# Antibody replacements against a gammaproteobacterial carrier domain

The target was a carrier domain-containing protein from Gammaproteobacteria.

Target sequence (residues cited without a prefix): MVTSIEQTLLDMLRKHINDGRMLAVDTDFVSGLGLESIQVMEFIMEVEEQFDIAIDLDTLSNVRSVDGLAAVVAKATGGVS

Starting antibody Fv (heavy chain H: and light chain L:, each numbered sequentially): VH: QVQLQQPGAELVKPGASVKLSCKASGYTFTDADMHWVKQRPGRGLEWIGRIDPSDGETAYNEKFKSKATLTVDKPSSTAYMALSSLTSADSAVYYCARVDHRPSVGFDYWGQGTTLTVSS VL: QAVVTQESALTTSPGETVTLTCRSSTGAVTTGRGGNWVQEKPDHLFTGLIGGTSNRVPGVPARFSGSLIGDKAALTITGGQTEDEAIYFCALRYKNRIVFGGGTKLTVL

The predicted pose of the binder on its target:
Amino acid sequence: MVTSIEQTLLDMLRKHINDGRMLAVDTDFVSGLGLESIQVMEFIMEVEEQFDIAIDLDTLSNVRSVDGLAAVVAKATGGVS
Amino acid sequence: QVQLQQPGAELVKPGASVKLSCKASGYTFTDADMHWVKQRPGRGLEWIGRIDPSDGETAYNEKFKSKATLTVDKPSSTAYMALSSLTSADSAVYYCARVDHRPSVGFDYWGQGTTLTVSS
Amino acid sequence: QAVVTQESALTTSPGETVTLTCRSSTGAVTTGRGGNWVQEKPDHLFTGLIGGTSNRVPGVPARFSGSLIGDKAALTITGGQTEDEAIYFCALRYKNRIVFGGGTKLTVL
């Protein structure tokens, strides 16, 4: 079941890529979607602005997909988003 | 069914400390944050802070950082708020409220509140 | 420091639609920053209604909906009922802090 944070992130990612392809919460940003590291970092910065959060670099190194990013967002917001 | 059980009332003297409890049931205690909220008569709600029972991580309203300490006891599924150096300004109703980690539905369940009276 | 502002009081009638608003002093309320709504009924009976701007708590009647309207979060009660007479608080998040609005007293006549 897709969480509300995951759905928001999917919507943001769809706009960021803007090519109409189907997106899933578990698709790896790089190996699955073909995004470059700079594109992933730009997307994560948009997420930080959207949720008014800061994600530290150690945490970012483990983020590979929307579901992983959603867990980071949920923790940073205390689930109040 | 989710329930948050709080004692109805506490009477304490100025300068003392008190530890308010919030016993959770009906869900996995570590799946949600516990928030604490103060309400004085005729006033709105003041957010005190929150604790994540899974790892003990806390966040506090700066106004309450030197007043309140949040803890949990996982085996009893109980959250605690200790209030120190009590004054008449601390007389209020104090609520615990949960925020589930997964569904973003906000403060979905609340305790009935503990009425704290600080009186000599 | 951030201030969250709500109407102090609103009056409606059974069957009418009423919208309560929640404004942030720091700028527009956007998805990801709040729009959480709570109902207080007599004797300190608090229940959650909406989180994440528009996500209804399971069991909350469908007449309650949350949205963004302009720069504000909004709670709409479509076809209000007499039991909806209550005080409604919104909450917004700023980083790791939560700020509640002053509450709106809704009277249903």

The structures and binding outcomes are all in silico predictions, resting on a model's assessment of the interface rather than on measurement.

## Isoleucine in place of H:Asp52

With isoleucine in place of H:Asp52, in CDR-H2, predicted binding was weaker than for the starting design. The aspartate had formed a salt bridge with the target's Lys75, as had its neighbors H:Asp55 and H:Glu57. The mutant could not be placed reliably on the target, so its contacts are unknown. A hydrocarbon side chain was probably a poor partner for the lysine's charged tip.

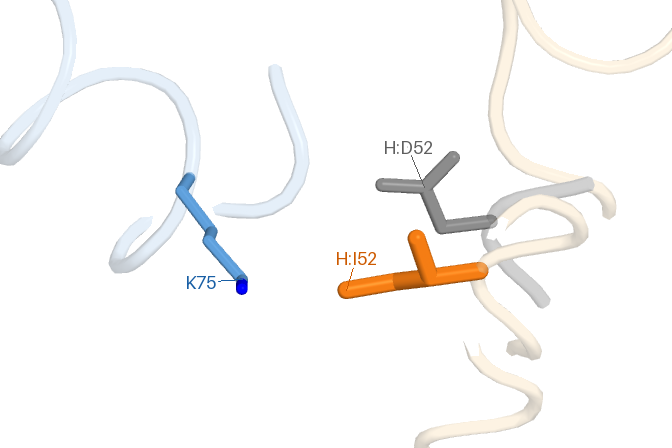
Isoleucine in place of H:Asp52 near Lys75, with the old side chain in gray, the new one in orange and target residues in blue. Dashes in these pictures mark polar contacts in a single prediction; a bond that most other predictions lack is treated as absent in the text.

## Tyrosine in place of L:Gly32

Tyrosine in place of L:Gly32, in CDR-L1, lowered predicted affinity. The glycine had made a backbone-to-backbone hydrogen bond with Ser81, the last residue of the target sequence. Again the model found no trustworthy arrangement of the complex. The loop may have needed glycine's small size or backbone freedom to approach so closely, and the starting design remained the running best.

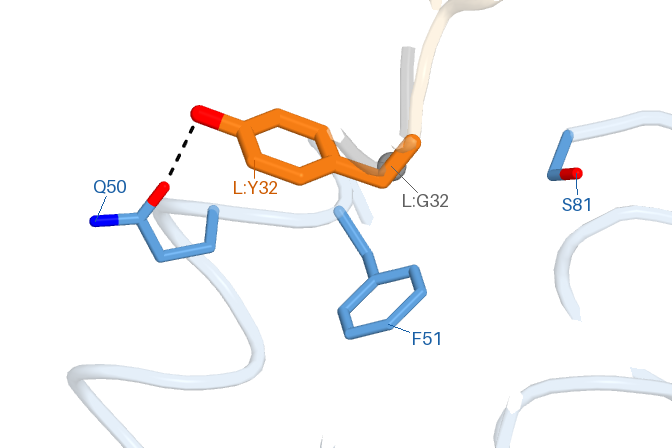
Tyrosine in place of L:Gly32, shown with the target's Gln50, Phe51 and Ser81.

## Lysine in place of L:Thr31

The mutant with lysine in place of L:Thr31, also in CDR-L1, was more likely to bind, by the model, and became the running best. Both residues hydrogen-bonded to Gln50 through their backbone. Nearby, L:Arg33 gained a hydrogen bond to the Gln50 backbone and lost its salt bridge with the target's Asp52. A positive charge may have suited this acidic region, but the lysine formed no salt bridge, and the contacts did not clearly explain the gain.

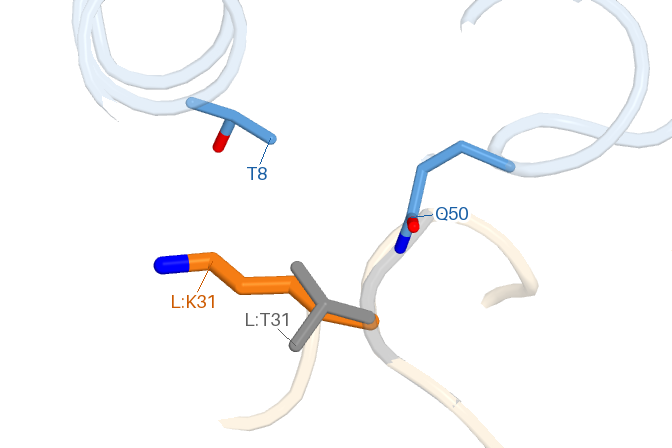
Lysine in place of L:Thr31, shown with the target's Thr8 and Gln50.

## Methionine in place of L:Lys95

Methionine in place of L:Lys95, in CDR-L3, left predicted affinity about the same and was not kept. Like the lysine, it lay against the target's Asp52 and hydrogen-bonded to it through the backbone. It gave up the salt bridge but reached Ile53, while H:Arg50 lost contact with Gly78. The added nonpolar contact may have offset the lost charge pair.

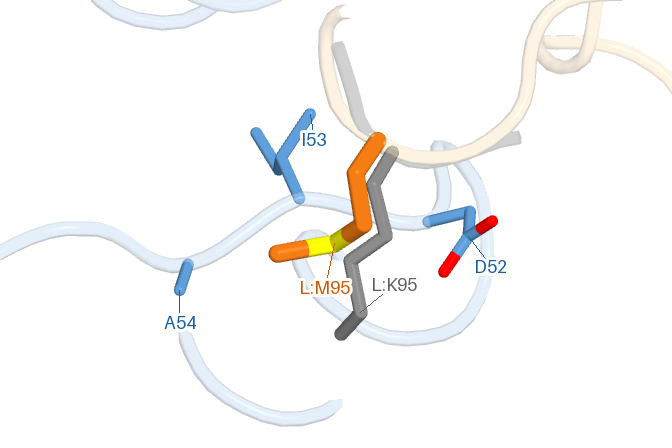
Methionine in place of L:Lys95, shown with the target's Asp52, Ile53 and Ala54.

## Phenylalanine in place of H:Asp33

Predicted binding was much stronger with phenylalanine in place of H:Asp33, in CDR-H1, and this mutant became the running best. The aspartate had touched only Gly78, whereas the ring spread across Ala74, Lys75, Gly78 and Gly79, where the target's last helix gives way to its tail. Glycines leave the backbone exposed, which probably offered a good seat for a flat aromatic face.

H:His35 also gained contact with Gly78 and a hydrogen bond to its backbone, and H:Arg50 bonded to the Lys75 backbone. These gains evidently outweighed the loss of H:Val99's contact with Val80 and of a salt bridge between L:Arg33 and Glu49.

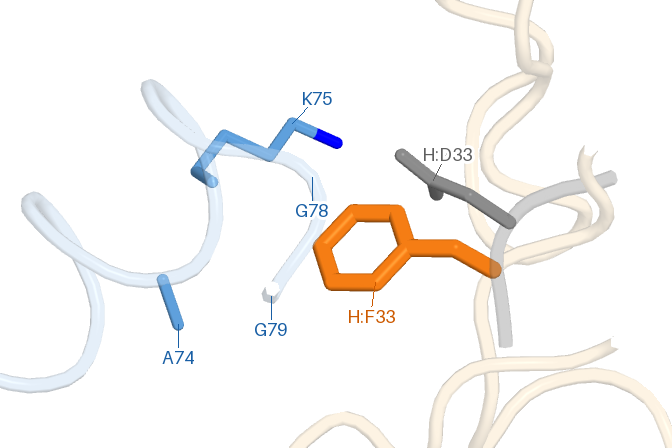
Phenylalanine in place of H:Asp33, shown with the target's Ala74, Lys75, Gly78 and Gly79.

## Glutamine in place of H:Asp52

Glutamine in place of H:Asp52 made little difference to predicted binding, so the aspartate stayed. A hydrogen bond to Lys75 took over from the salt bridge. CDR-H3 traded contacts, gaining at Ala74, Val80 and Ser81 while losing at Ile5 and Glu6, and H:Arg50 lost a hydrogen bond to the Ala76 backbone. Set beside the isoleucine result, on an earlier background, this suggested that Lys75 needed a polar partner here but not necessarily a charged one.

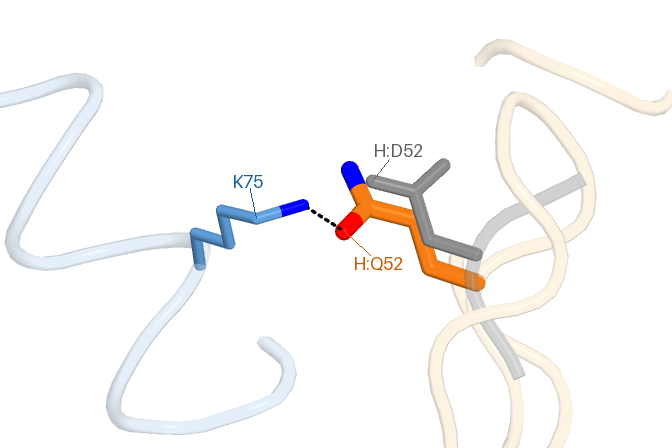
Glutamine in place of H:Asp52, shown with the target's Lys75.

## Leucine in place of H:Phe107

Predicted affinity increased with leucine in place of H:Phe107, in CDR-H3, and the replacement was carried forward. Both side chains rested against Val80, so the visible differences lay elsewhere. H:Pro103 met Thr3, H:Ser104 shifted from Ile5 to Gly79, and L:Lys31 reached Thr8. The smaller side chain may have preserved the hydrophobic contact while letting the loops settle more closely around the target.

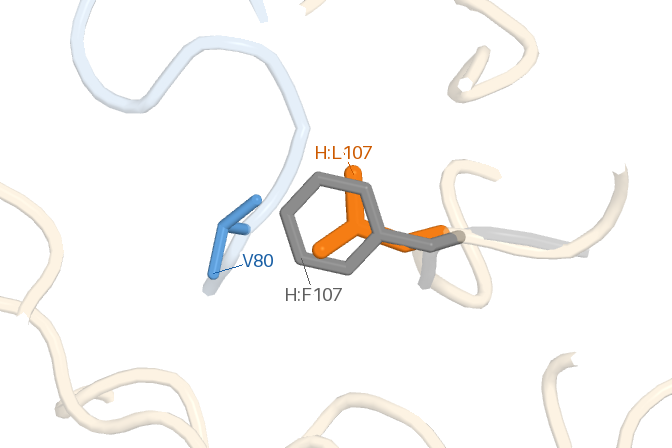
Leucine in place of H:Phe107, shown with the target's Val80.

## Leucine in place of H:Phe33

Leucine in place of H:Phe33 made predicted binding much weaker than for the running best. Of the ring's footprint over Ala74, Lys75, Gly78 and Gly79, only Gly78 remained. H:Arg102 also came away from Thr3, and H:Ser104 from Gly79. Hydrophobicity alone appeared insufficient, probably because a branched side chain could not cover this shallow surface as the ring had.

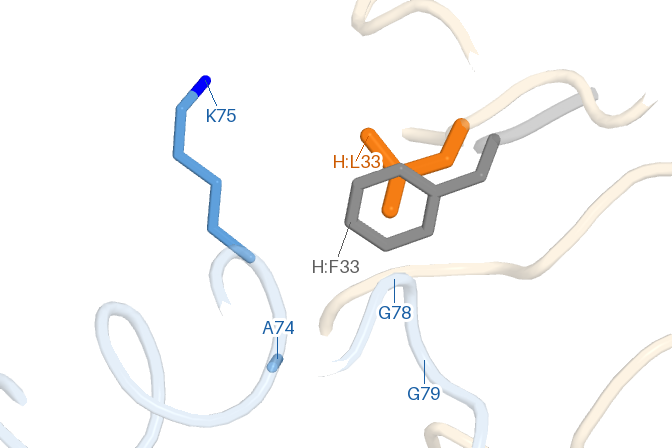
Leucine in place of H:Phe33, shown with the target's Ala74, Lys75, Gly78 and Gly79.

## Tyrosine in place of L:Arg93

With tyrosine in place of L:Arg93, in CDR-L3, predicted affinity fell sharply. The arginine had hydrogen-bonded to the backbones of Phe51 and Val80 while lying against Thr77 and Val80. Tyrosine touched the target's Asp52, Ile53, Thr77 and Val80 but made neither bond, and CDR-L1 lost hydrogen bonds to Glu49, Gln50 and Ser81.

New polar contacts from H:Ser104, L:Arg33 and L:Asn36 did not compensate. The arginine's bridge between separate stretches of target backbone seemed to matter more than broader surface contact.

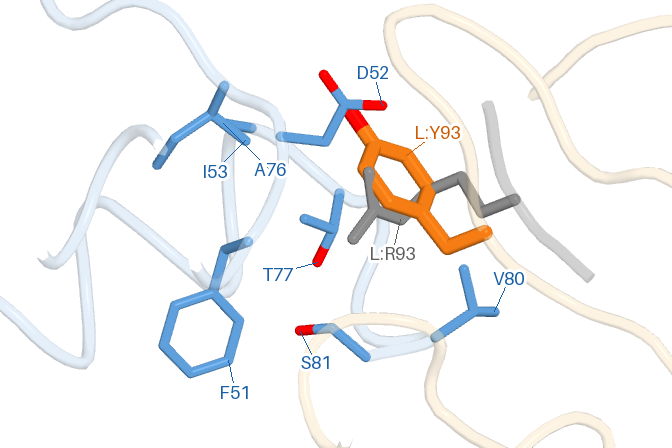
Tyrosine in place of L:Arg93, shown with the target's Phe51, Asp52, Ile53, Ala76, Thr77, Val80 and Ser81.

## Serine in place of L:Asn36

The mutant with serine in place of L:Asn36, in CDR-L1, was about as likely to bind as the running best, by the model, and was not adopted. Each residue only grazed Val80, and no other contacts changed. Exchanging one small polar side chain for another apparently mattered little at such a marginal contact.

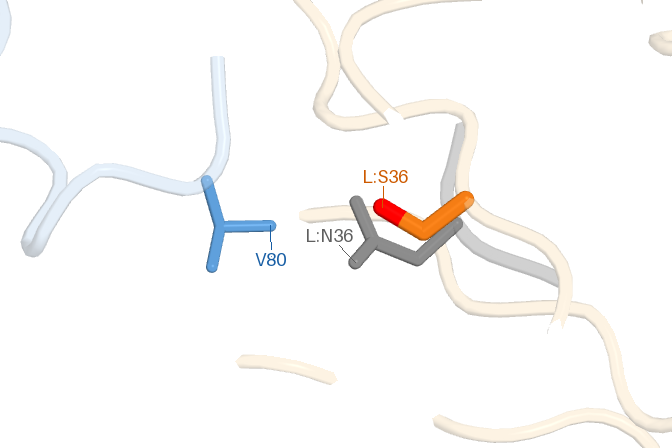
Serine in place of L:Asn36, shown with the target's Val80.

## Lysine in place of L:Arg93

Predicted affinity was far lower with lysine in place of L:Arg93. Lysine kept the hydrogen bond to the Phe51 backbone and the contact with Thr77, but no longer engaged Val80. L:Arg33 lost its backbone bond with Ser81, and L:Lys31 left Thr8 for a salt bridge with Asp11. New contacts from H:Arg50 and L:Lys95 did not make up the difference.

Positive charge was thus not enough. Arginine's broad guanidinium group can donate hydrogen bonds in several directions, which probably let it span Phe51 and Val80 as neither lysine nor tyrosine did.

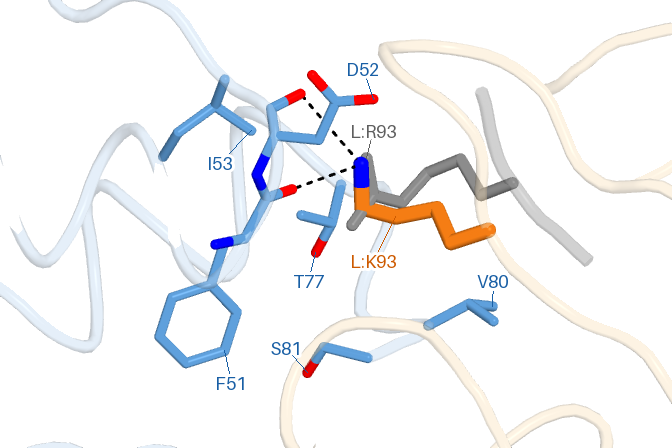
Lysine in place of L:Arg93, shown with the target's Phe51, Asp52, Ile53, Thr77, Val80 and Ser81.

## Asparagine in place of H:Phe33

Asparagine in place of H:Phe33 weakened predicted binding. It touched Gly78 and hydrogen-bonded to its backbone, but left Ala74, Lys75 and Gly79 uncovered. H:His35 drew back from Gly78 and H:Arg102 lost Thr3 and Glu6, although H:Val99 regained Val80. The new hydrogen bond may explain why the decline was milder than with leucine, but neither residue matched the ring's coverage.

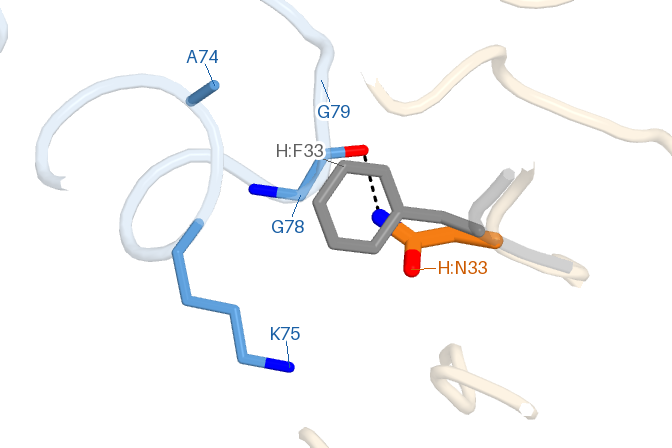
Asparagine in place of H:Phe33, shown with the target's Ala74, Lys75, Gly78 and Gly79.

## Phenylalanine in place of L:Gly34

Phenylalanine in place of L:Gly34, in CDR-L1, made the design much less likely to bind, by the model. This glycine had also shared a backbone hydrogen bond with Ser81. No dependable binding geometry emerged for the mutant, so the cause could not be read from its contacts. A bulky ring plausibly crowded the space occupied by the target's tail.

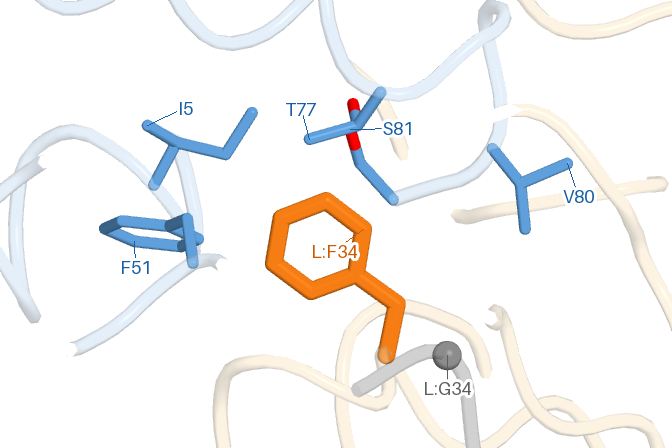
Phenylalanine in place of L:Gly34, shown with the target's Ile5, Phe51, Thr77, Val80 and Ser81.

## Asparagine in place of L:Gly32

Predicted affinity decreased steeply with asparagine in place of L:Gly32. The backbone bond with Ser81 disappeared, and the new side chain lay against the target's Asp52, where L:Arg33, L:Arg93 and L:Lys95 also gained contacts. Meanwhile H:Pro103, H:Ser104 and L:Lys31 lost Thr3, Gly79 and Thr8, respectively. Since a modest polar side chain and a large aromatic one had both been unfavorable, the position seemed to depend on glycine itself.

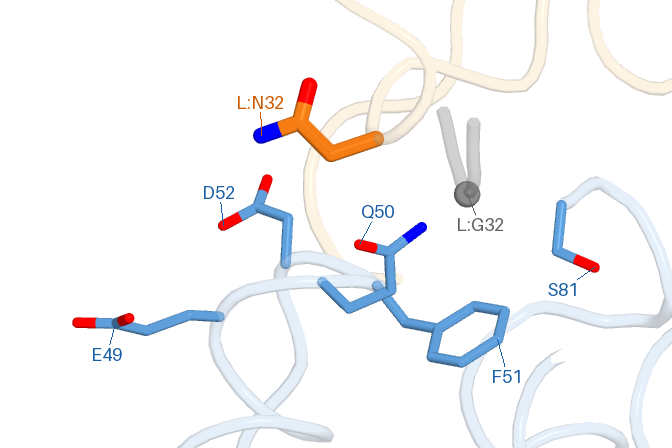
Asparagine in place of L:Gly32, shown with the target's Glu49, Gln50, Phe51, Asp52 and Ser81.

## Proline in place of L:Arg33

Proline in place of L:Arg33, in CDR-L1, gave far weaker predicted binding. The arginine had hydrogen-bonded to the backbones of Glu49 and Gln50, rested against the target's Asp52, and bonded to Ser81 through its own backbone. Proline merely brushed this area. L:Lys31 lost Thr8 and Gln50, and L:Gly32 lost Ser81. Proline has no backbone NH, restricts loop shape and lacks arginine's reach, and any of these could have contributed.

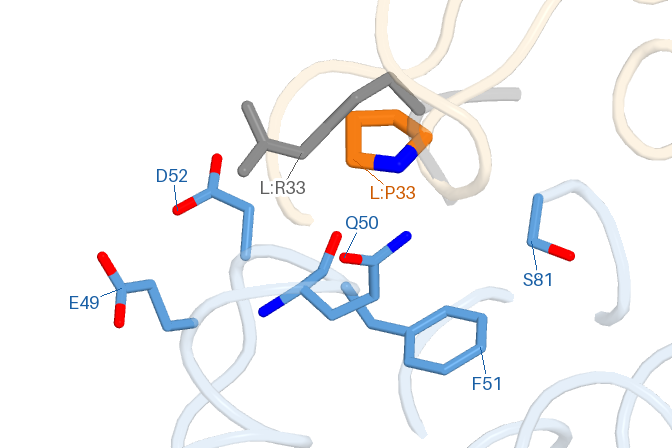
Proline in place of L:Arg33, shown with the target's Glu49, Gln50, Phe51, Asp52 and Ser81.

## Serine in place of H:Pro103

Predicted affinity was lower with serine in place of H:Pro103, in CDR-H3. The proline had leaned against Thr3, whereas serine made only a faint contact with Gly79. H:Ser104 lost Gly79 and L:Lys31 lost Thr8, undoing the contacts that had arrived with H:Leu107. Proline probably supplied both a small nonpolar surface and useful stiffness in the loop.

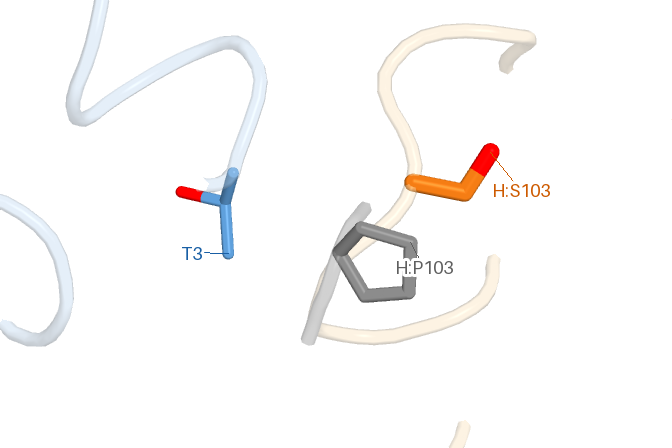
Serine in place of H:Pro103, shown with the target's Thr3.

## Leucine in place of H:Arg50

The mutant with leucine in place of H:Arg50, in CDR-H2, was less likely to bind, by the model. Arginine had hydrogen-bonded to the Ala76 backbone and lain along Gly78. Leucine scarcely reached Gly78, and H:Ser104 lost Gly79. Backbone carbonyls at the end of a helix are often free to accept hydrogen bonds, which likely favored a long donor over a shorter hydrocarbon.

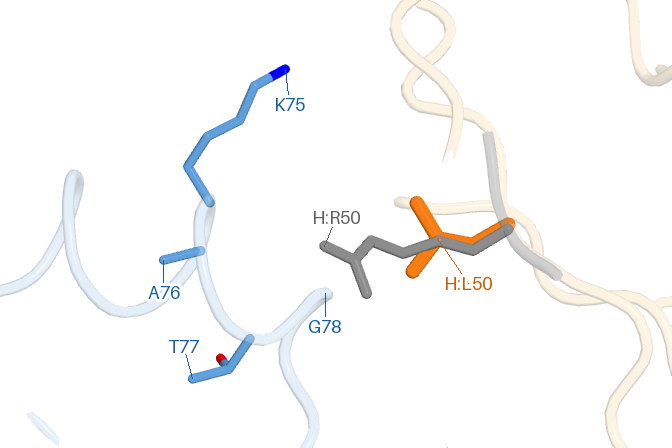
Leucine in place of H:Arg50, shown with the target's Lys75, Ala76, Thr77 and Gly78.

## Phenylalanine in place of L:Asn96

With phenylalanine in place of L:Asn96, in CDR-L3, predicted affinity was essentially unchanged, and the running best stood. Both side chains only skimmed Ala76, and L:Arg93 lost some contact with Val80. At the edge of the interface, the ring apparently found no surface to cover.

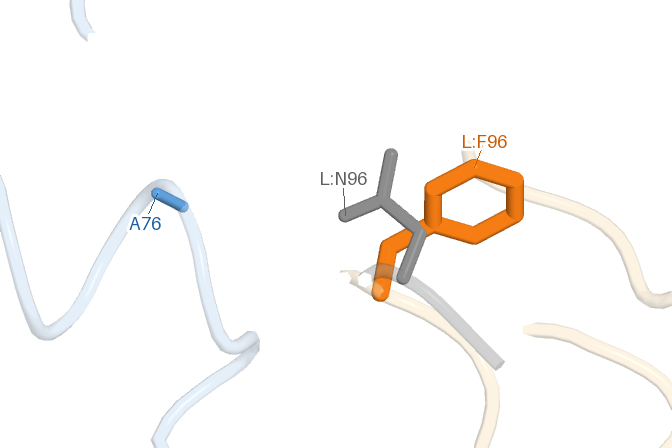
Phenylalanine in place of L:Asn96, shown with the target's Ala76.

## The final design

The best design overall carried lysine in place of L:Thr31, phenylalanine in place of H:Asp33 and leucine in place of H:Phe107. Its predicted binding was much stronger than that of the starting design, and its interface was modelled with confidence.

Final sequence: VH: QVQLQQPGAELVKPGASVKLSCKASGYTFTDAFMHWVKQRPGRGLEWIGRIDPSDGETAYNEKFKSKATLTVDKPSSTAYMALSSLTSADSAVYYCARVDHRPSVGLDYWGQGTTLTVSS VL: QAVVTQESALTTSPGETVTLTCRSSTGAVTKGRGGNWVQEKPDHLFTGLIGGTSNRVPGVPARFSGSLIGDKAALTITGGQTEDEAIYFCALRYKNRIVFGGGTKLTVL

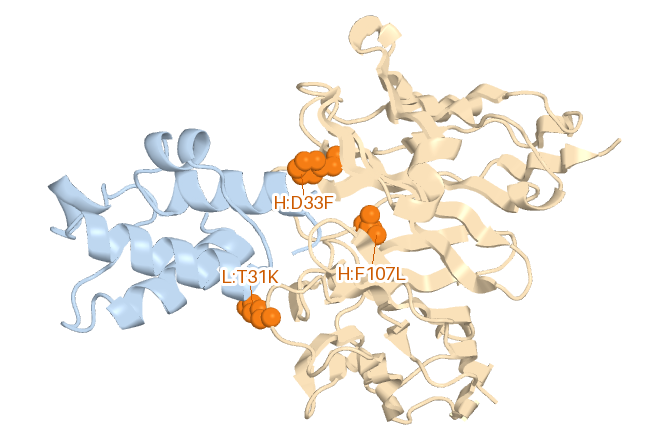
The whole final complex, with the target in pale blue, the binder in pale orange and side chains that differ from the start as orange spheres.

## What the predictions favored for this target

The predictions favored a binder that enclosed the end of the target's last helix and its tail, from Ala74 to Ser81, while also holding Glu49 to Asp52. On the heavy chain, that meant the flat ring of H:Phe33 over Gly78 and Gly79, a long hydrogen-bond donor like H:Arg50 for the helix end, and a polar partner for Lys75 such as H:Asp52 or glutamine. H:Leu107 suited Val80 better than phenylalanine, and H:Pro103 suited its place beside Thr3 better than serine.

On the light chain, the model favored L:Arg93 bridging the Phe51 and Val80 backbones, and L:Gly32, L:Arg33 and L:Gly34 holding Ser81 through backbone hydrogen bonds. L:Lys31, which in the final design hydrogen-bonded to Thr8 and Gln50, was preferred to threonine. L:Asn36, L:Lys95 and L:Asn96 each tolerated the replacement tried, without predicted gain.

The predictions argued against adding side chains at those CDR-L1 glycines, putting proline between them, giving up the H:Phe33 ring, or substituting hydrocarbons for H:Arg50 and H:Asp52. They also disfavored replacing L:Arg93, even with lysine: new salt bridges elsewhere did not compensate for lost hydrogen bonds to the target's backbone.